# Interface substitutions in a minibinder against NADH-quinone oxidoreductase subunit E

The target was subunit E of NADH-quinone oxidoreductase from Anaerocolumna. Its site was a largely helical surface, combining acidic side chains with tyrosine, leucine and amide residues. All complexes described here were computer models, and the binding outcomes were predicted from them without experimental measurement.

Target sequence: MKEQYEKLEELLDYYSDNYNNINSDQEAIKQLLHETQEIFDYLPADALQKISDKLDIKLSALSAFIKLIPQLKGENFKHKLTVCSGPRCGAKGGATILNAVEKELNVKPGKVTKDGTFLLVTQNCLKKCKTSPNIKIDEDIYHNVTVQNIPDIIKKYKK

Starting binder, 82 residues: GEEERREKAKKSVKQFLKLLRWKVEDIKKLGEGEAREKREILRAINAAKYARQREAIERYIGSDEEMRELLVEFLELKRALQ

Folding the sequences together gives this model.
């Protein structure tokens, strides 16, 4: 595991140094995902988080490729919970909300909860900064989230 | 300038070769049948990168001694993955 993450970091350095605008190069992103899978034998959620953070690729884009390409093996979970963590959203309390979600779910970004219900991820911009802090669960967007209402929001998805 | 572009190209080739060395090392740990299958996969995945890096090497091979040394390694690693 430690050796695999070292290989991932070297791979990400290559793409960071050798591609000026990877977000406009779908073939490069597909190749990166295949190479990441060759390191881990599947695509761990925390590896995708590292890709997103290092190369500024939206997690939704990575997820879309994994859904469309049968050879790519993602991690299993019931719901994806996304917290906006970009500089603009962080200034409006996004970091505080992220910490509260981590405590409620008992996981760090990139990890799936023990019961398999949630994958926690972060994203730099959801383009909803006027209503920040925002949380997205699957396709449901929650605006103006407070620390106090996080447990109630999460409870809606537990069965 | 031209010197900046040349140094950037050498850095890119060195990074690519480092990744290839790890893949060759990983394959050496496999049985012959499994190694053959892995090499075929890696050839397909890296095809565009091989072409890009060969072009970078060819651009500077005549004027840069270090790039000529990198060519030798590039060919050795590519052969090991054939």
């Amino acid at each position: 595991m430690k050796e695999q993450y070292e290989k991932l970091e070297e791979l990400l350095d290559y793409y960071s140094d050798n591609y000026n605008n990877i977000n406009s190069d779908q073939e490069a992103i597909k190749q990166l995902l295949h190479e990441t899978q060759e390191i881990f034998d599947y695509l761990p959620a925390d590896a995708l988080q590292k890709i997103s953070d290092k190369l500024d690729i939206k997690l939704s884009a990575l997820s879309a490729f994994i859904k469309l390409i049968p050879q790519l093996k993602g991690e299993n979970f019931k719901h994806k919970l996304t917290v906006c963590s970009g500089p603009r959203c962080g200034a409006k309390g996004g970091a505080t909300i992220l910490n509260a979600v981590e405590k409620e779910l008992n996981v760090k970004p990139g990890k799936v909860t023990k019961d398999g219900t949630f994958l926690l991820v972060t994203q730099n911009c959801l383009k909803k900064c006027k209503t920040s802090p925002n949380i997205k669960i699957d396709e449901d967007i929650y605006h103006n989230v407070t620390v106090q209402n996080i447990p109630d929001i999460i409870k809606k998805y537990k069965k | 300038g031209e010197e900046e572009r040349r140094e950037k190209a050498k850095k890119s080739v060195k990074q690519f070769l480092k990744l290839l060395r790890w893949k060759v090392e990983d394959i050496k740990k496999l049985g012959e049948g499994e190694a053959r299958e892995k090499r075929e996969i890696l050839r397909a995945i890296n095809a565009a990168k091989y072409a890009r890096q060969r072009e970078a090497i060819e651009r500077y091979i005549g004027s840069d001694e270090e790039m000529r040394e990198l060519l030798v390694e590039f060919l050795e690693l590519k052969r090991a993955l054939q």

Binder helix 1 lay along the target stretch from K7 to N18, while helix 2 reached target Q31 to E38 as well as Y14, Y15 and Y19. Each variant was built on, and compared with, the best design up to that point, called the template.

## The nonpolar contacts and the surroundings of target Y14

In the starting binder, L19 of helix 1 rested against target E10, L11 and Y14. The substitution L19→K made predicted binding much weaker, and the variant could not be placed reliably on the target. A charged amine was probably poorly tolerated where leucine had covered nonpolar surface.

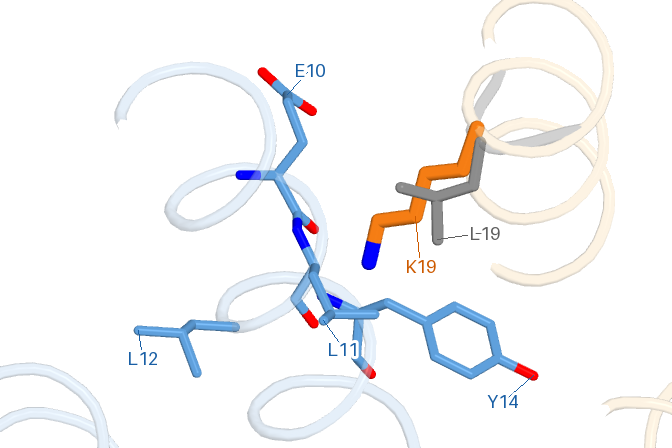
L19→K laid onto the template's pose, with the old side chain in gray, the new one in orange and target E10, L11, L12 and Y14 in blue. The close-ups each come from a single predicted structure, whose polar contacts are dashed; the text follows the consensus of the predictions, so the two can differ.

The next variant paired L19→K with I45→Q on helix 2, where isoleucine had contacted target H34, E35 and E38 and made a backbone hydrogen bond to Q31. The predicted loss was large, again with no dependable binding arrangement. Since L19→K alone had done the same, the effect of glutamine could not be judged.

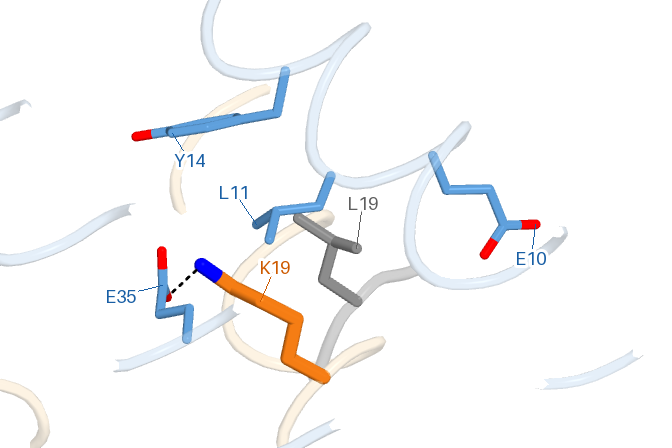
L19→K in the double variant, shown with target E10, L11, Y14 and E35.

K49→G on helix 2 was combined with K78→M on helix 3. Binder K49 had lain against target Y14, Y15 and Q31, with a hydrogen bond to Y15 and a salt bridge to E35; K78 had no lasting contact. Predicted affinity was higher, and this variant became the template. G49 only grazed Q31, and M78 stayed off the interface. Elsewhere, binder F16 came to rest on target Y14, binder N46 met E35, and binder R52 hydrogen-bonded to the backbone of N18. Removing the long lysine may have let neighboring residues settle closer, although neither substitution was tested alone.

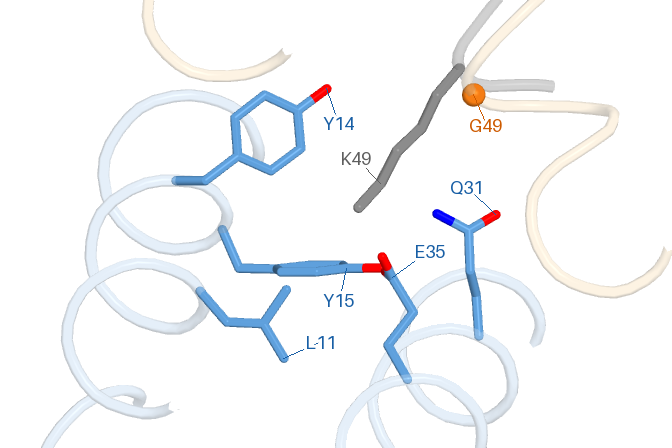
K49→G, shown with target L11, Y14, Y15, Q31 and E35.

## The polar flanks of the site

I41→V shortened a helix 2 side chain that had only brushed target E38. Predicted binding was essentially unchanged, and the template was kept. Valine did sit against E38, but it could no more pair with the carboxylate than isoleucine could, which may explain their similar behavior.

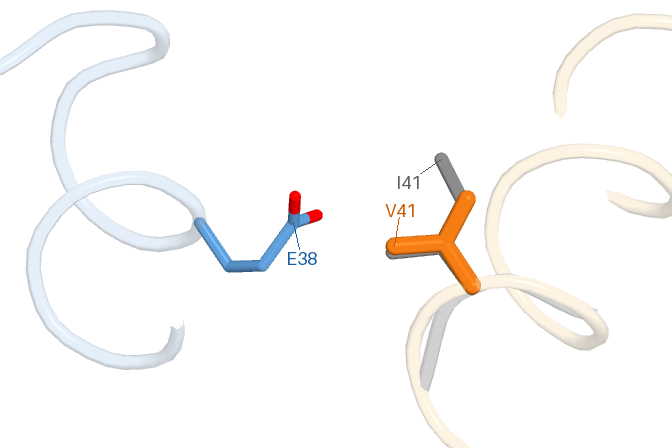
I41→V beside target E38.

On helix 1, S12→R replaced a serine that hydrogen-bonded to target N18. This was predicted to weaken binding greatly, and no convincing complex emerged. The long arginine probably sacrificed the serine's short hydrogen bond, and may also have crowded the target helix.

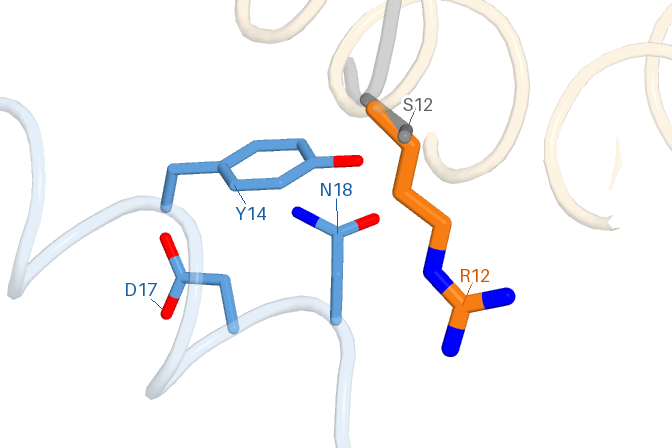
S12→R, shown with target Y14, D17 and N18.

Binder R52, on helix 2, hydrogen-bonded to the backbone of target N18 and to Y19, and also leaned on that tyrosine. With R52→M, predicted affinity was far lower and the binder's placement became uncertain. Methionine retained much of the length but lacked the guanidinium group, suggesting that this position depended on hydrogen-bond donors.

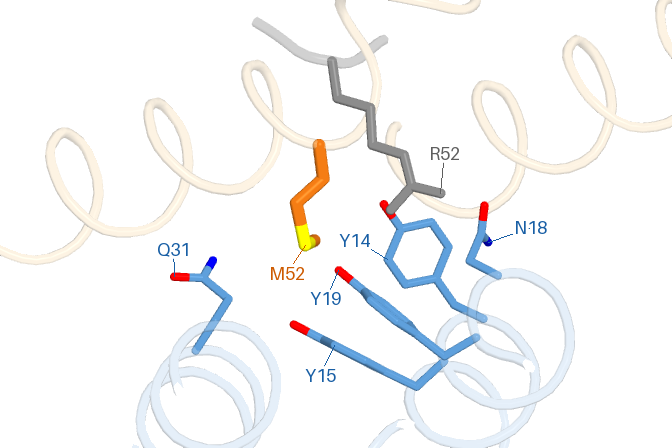
R52→M among target Y14, Y15, N18, Y19 and Q31.

S12→A removed just the hydroxyl from the binder serine that bonded to target N18. A large predicted loss followed. Alanine made only faint contact with target Y14 and N18, while binder N46 left E35 and binder R52 lost its hydrogen bond to Y19. Because both a larger and a smaller replacement fared badly, the hydroxyl itself appeared to matter, perhaps by holding the helices in register.

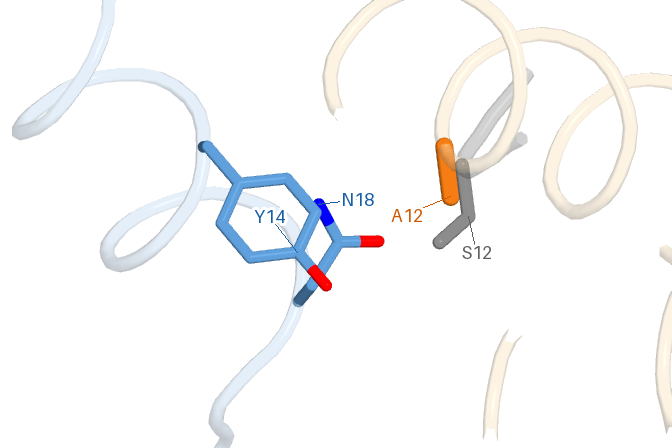
S12→A beside target Y14 and N18.

Further along helix 1, D26→S removed an aspartate that formed a salt bridge with target K7 but also lay near the similarly charged E3. Predicted binding was much weaker, and the model gave no trustworthy orientation. The attraction to K7 apparently outweighed any repulsion from E3.

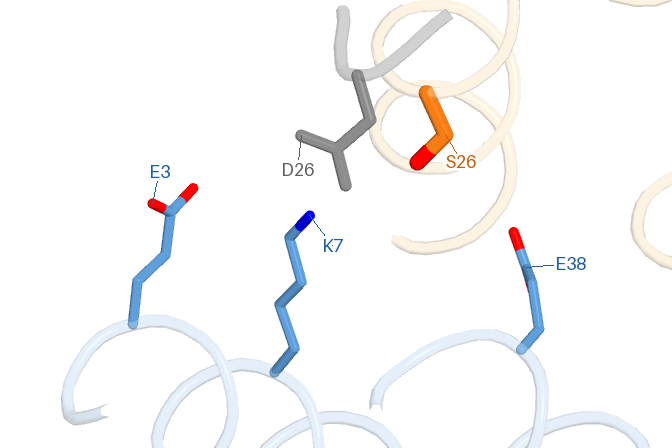
D26→S, shown with target E3, K7 and E38.

## The binding face of helix 2

L42→H and N46→Q were introduced together, at binder positions that had rested on target E38 and E35, respectively. The pair was predicted to weaken binding. Q46 hydrogen-bonded to E35, but H42 kept no regular contact, and binder K23 switched its salt bridge from E35 to E38. The new hydrogen bond may not have repaid the lost leucine packing, though the substitutions' separate effects were unresolved.

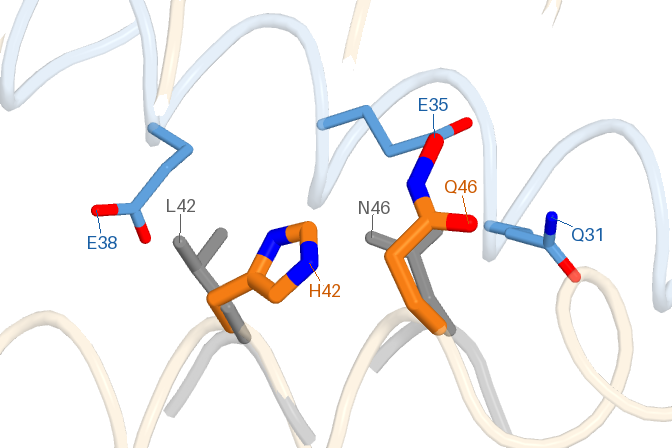
L42→H and N46→Q, shown with target Q31, E35 and E38.

R52→A truncated the binder arginine that engaged target Y19 and the N18 backbone. Predicted affinity was lower, though the drop was smaller than with methionine. Alanine did not reach the target, and binder N46 lost its packing on E35. Both replacements were consistent with a need for arginine's polar head; the contacts did not explain why methionine cost more.

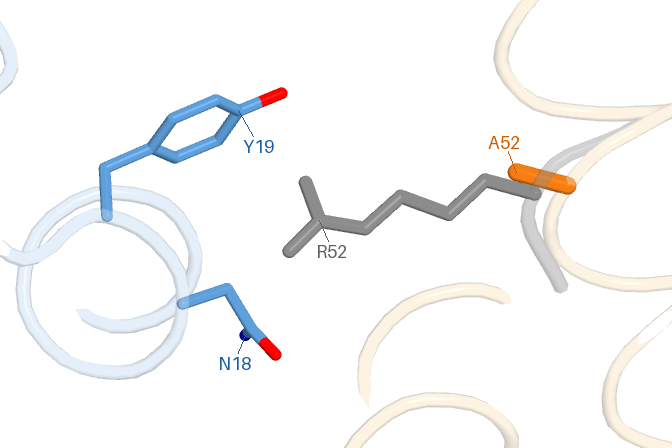
R52→A beside target N18 and Y19.

I41→R put a long, positive side chain where the binder's isoleucine had scarcely reached target E38. The result was a large predicted gain, and the variant became the template. R41 formed a salt bridge with E38, although binder N46 no longer packed against E35. Given that valine had made little difference here, charge pairing was the likely source of the gain.

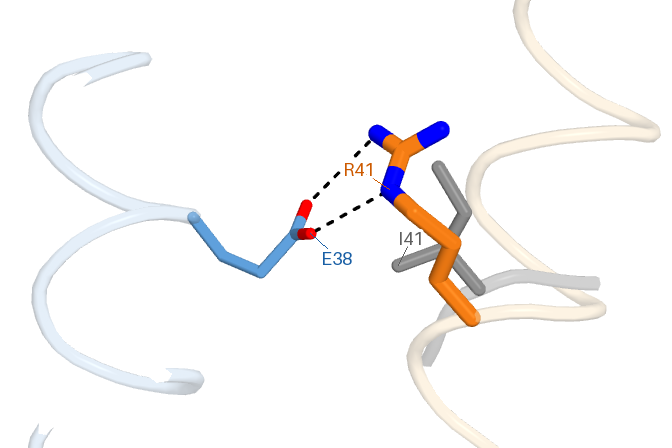
I41→R beside target E38.

Binder Q53 hydrogen-bonded to target Y14, and Q53→A removed its amide. This was predicted to strengthen binding, so it was carried into the template. A53 had no persistent contact, but binder R52 now lay against target N18, while binder L42 lost its packing on E38. The smaller residue may have given R52 room to settle, an indirect benefit that the contacts could only suggest.

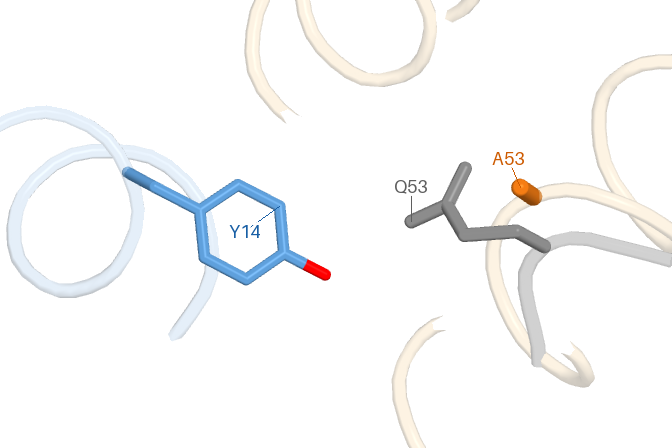
Q53→A beside target Y14.

## The target's N terminus and the acidic patch at E35 and E38

On helix 1, K29→F replaced a lysine that touched target M1 and sat near the positive charge of K7. Predicted binding was weaker. F29 found no stable partner, binder Q15 lost its packing on target D17, and binder K38 lost its hydrogen bond to the E38 backbone. Binder K18 gained a salt bridge to E10 and L42 returned to E38. Relieving the repulsion evidently did not suffice, perhaps because the rigid ring could not follow the chain end as lysine had.

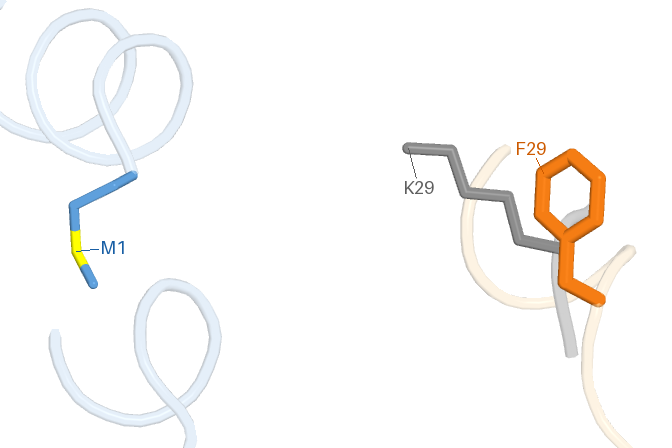
K29→F beside target M1.

N46→E and A48→E added acidic groups to helix 2, where the original residues had lightly touched target E35 and Q31, respectively. Together they produced a predicted loss. E46 pressed against E35, bringing like charges together, while E48 only skimmed Y19 and Q31. Binder R52 also lost its packing on N18, and binder K29 was no longer close to K7. Repulsion from E35 was a plausible cause, but neither substitution was examined separately.

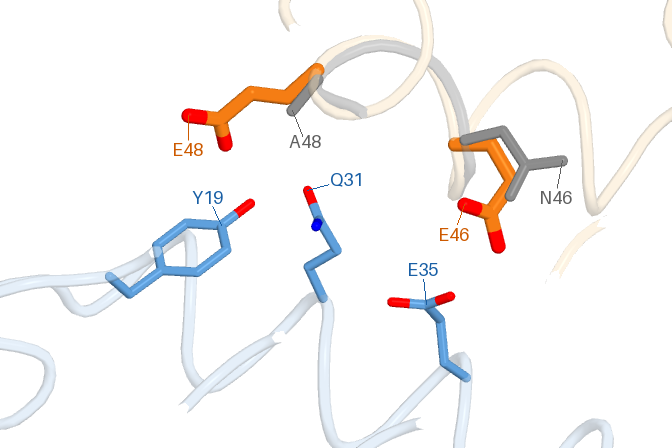
N46→E and A48→E, shown with target Y19, Q31 and E35.

K38→R and R41→D altered helix 2 residues that each formed a salt bridge with target E38; the lysine also hydrogen-bonded to its backbone. Predicted affinity was much lower. Binder R38 made only glancing contact with target E38 and D41, and the binder's new aspartate held no contact. Salt bridges gained from binder K18 to E10 and from binder K23 to E38 did not compensate. The loss probably reflected helix 2 giving up its charge pairing with E38, and either substitution could have contributed.

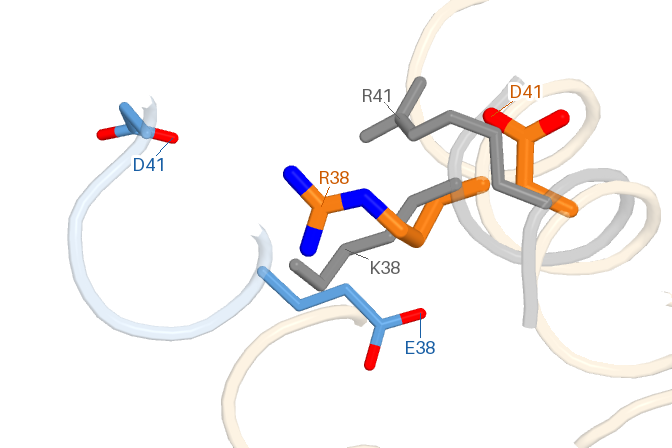
Binder substitutions K38→R and R41→D, shown with target E38 and D41.

## The complete interface

The best design carried I41→R, K49→G, Q53→A and K78→M. Its predicted binding was much stronger than that of the starting binder, and its interface was modeled with confidence.

Final binder: GEEERREKAKKSVKQFLKLLRWKVEDIKKLGEGEAREKRERLRAINAAGYARAREAIERYIGSDEEMRELLVEFLELMRALQ

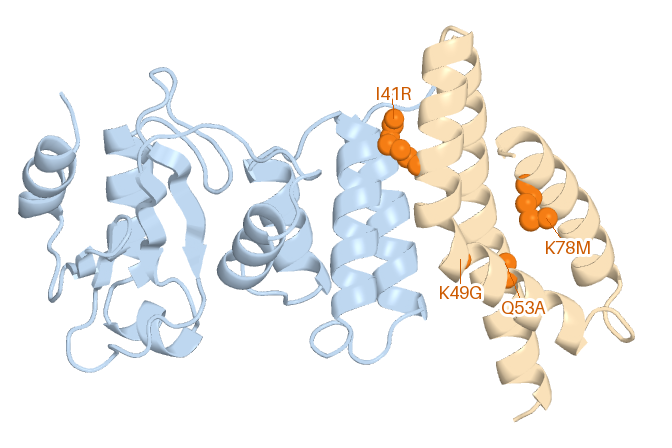
The whole final complex, with the target in pale blue, the binder in pale orange and side chains that differ from the start as orange spheres.

The predictions favored a nonpolar center with precise polar contacts around it. Binder L19 covered target E10, L11 and Y14. It was accompanied by F16 on Y14, W22 on K7 and I39, and I45 on H34, E35 and E38, although none of these companions was varied alone. Near target N18, the models preferred a small hydroxyl at binder position 12 and arginine at 52, which in the final complex hydrogen-bonded to Y14 and the N18 backbone.

Complementary charges were favored on the flanks: aspartate at binder position 26 for target K7, and arginine at 41, alongside K38, for target E38. Small residues suited position 53 and probably 49, even at the cost of direct contacts. The predictions argued against lysine at 19, phenylalanine at 29, and removal of the hydrogen-bonding groups at 12 or 52. On the less direct evidence of paired substitutions, they also disfavored acidic residues on helix 2 facing target E35 and E38.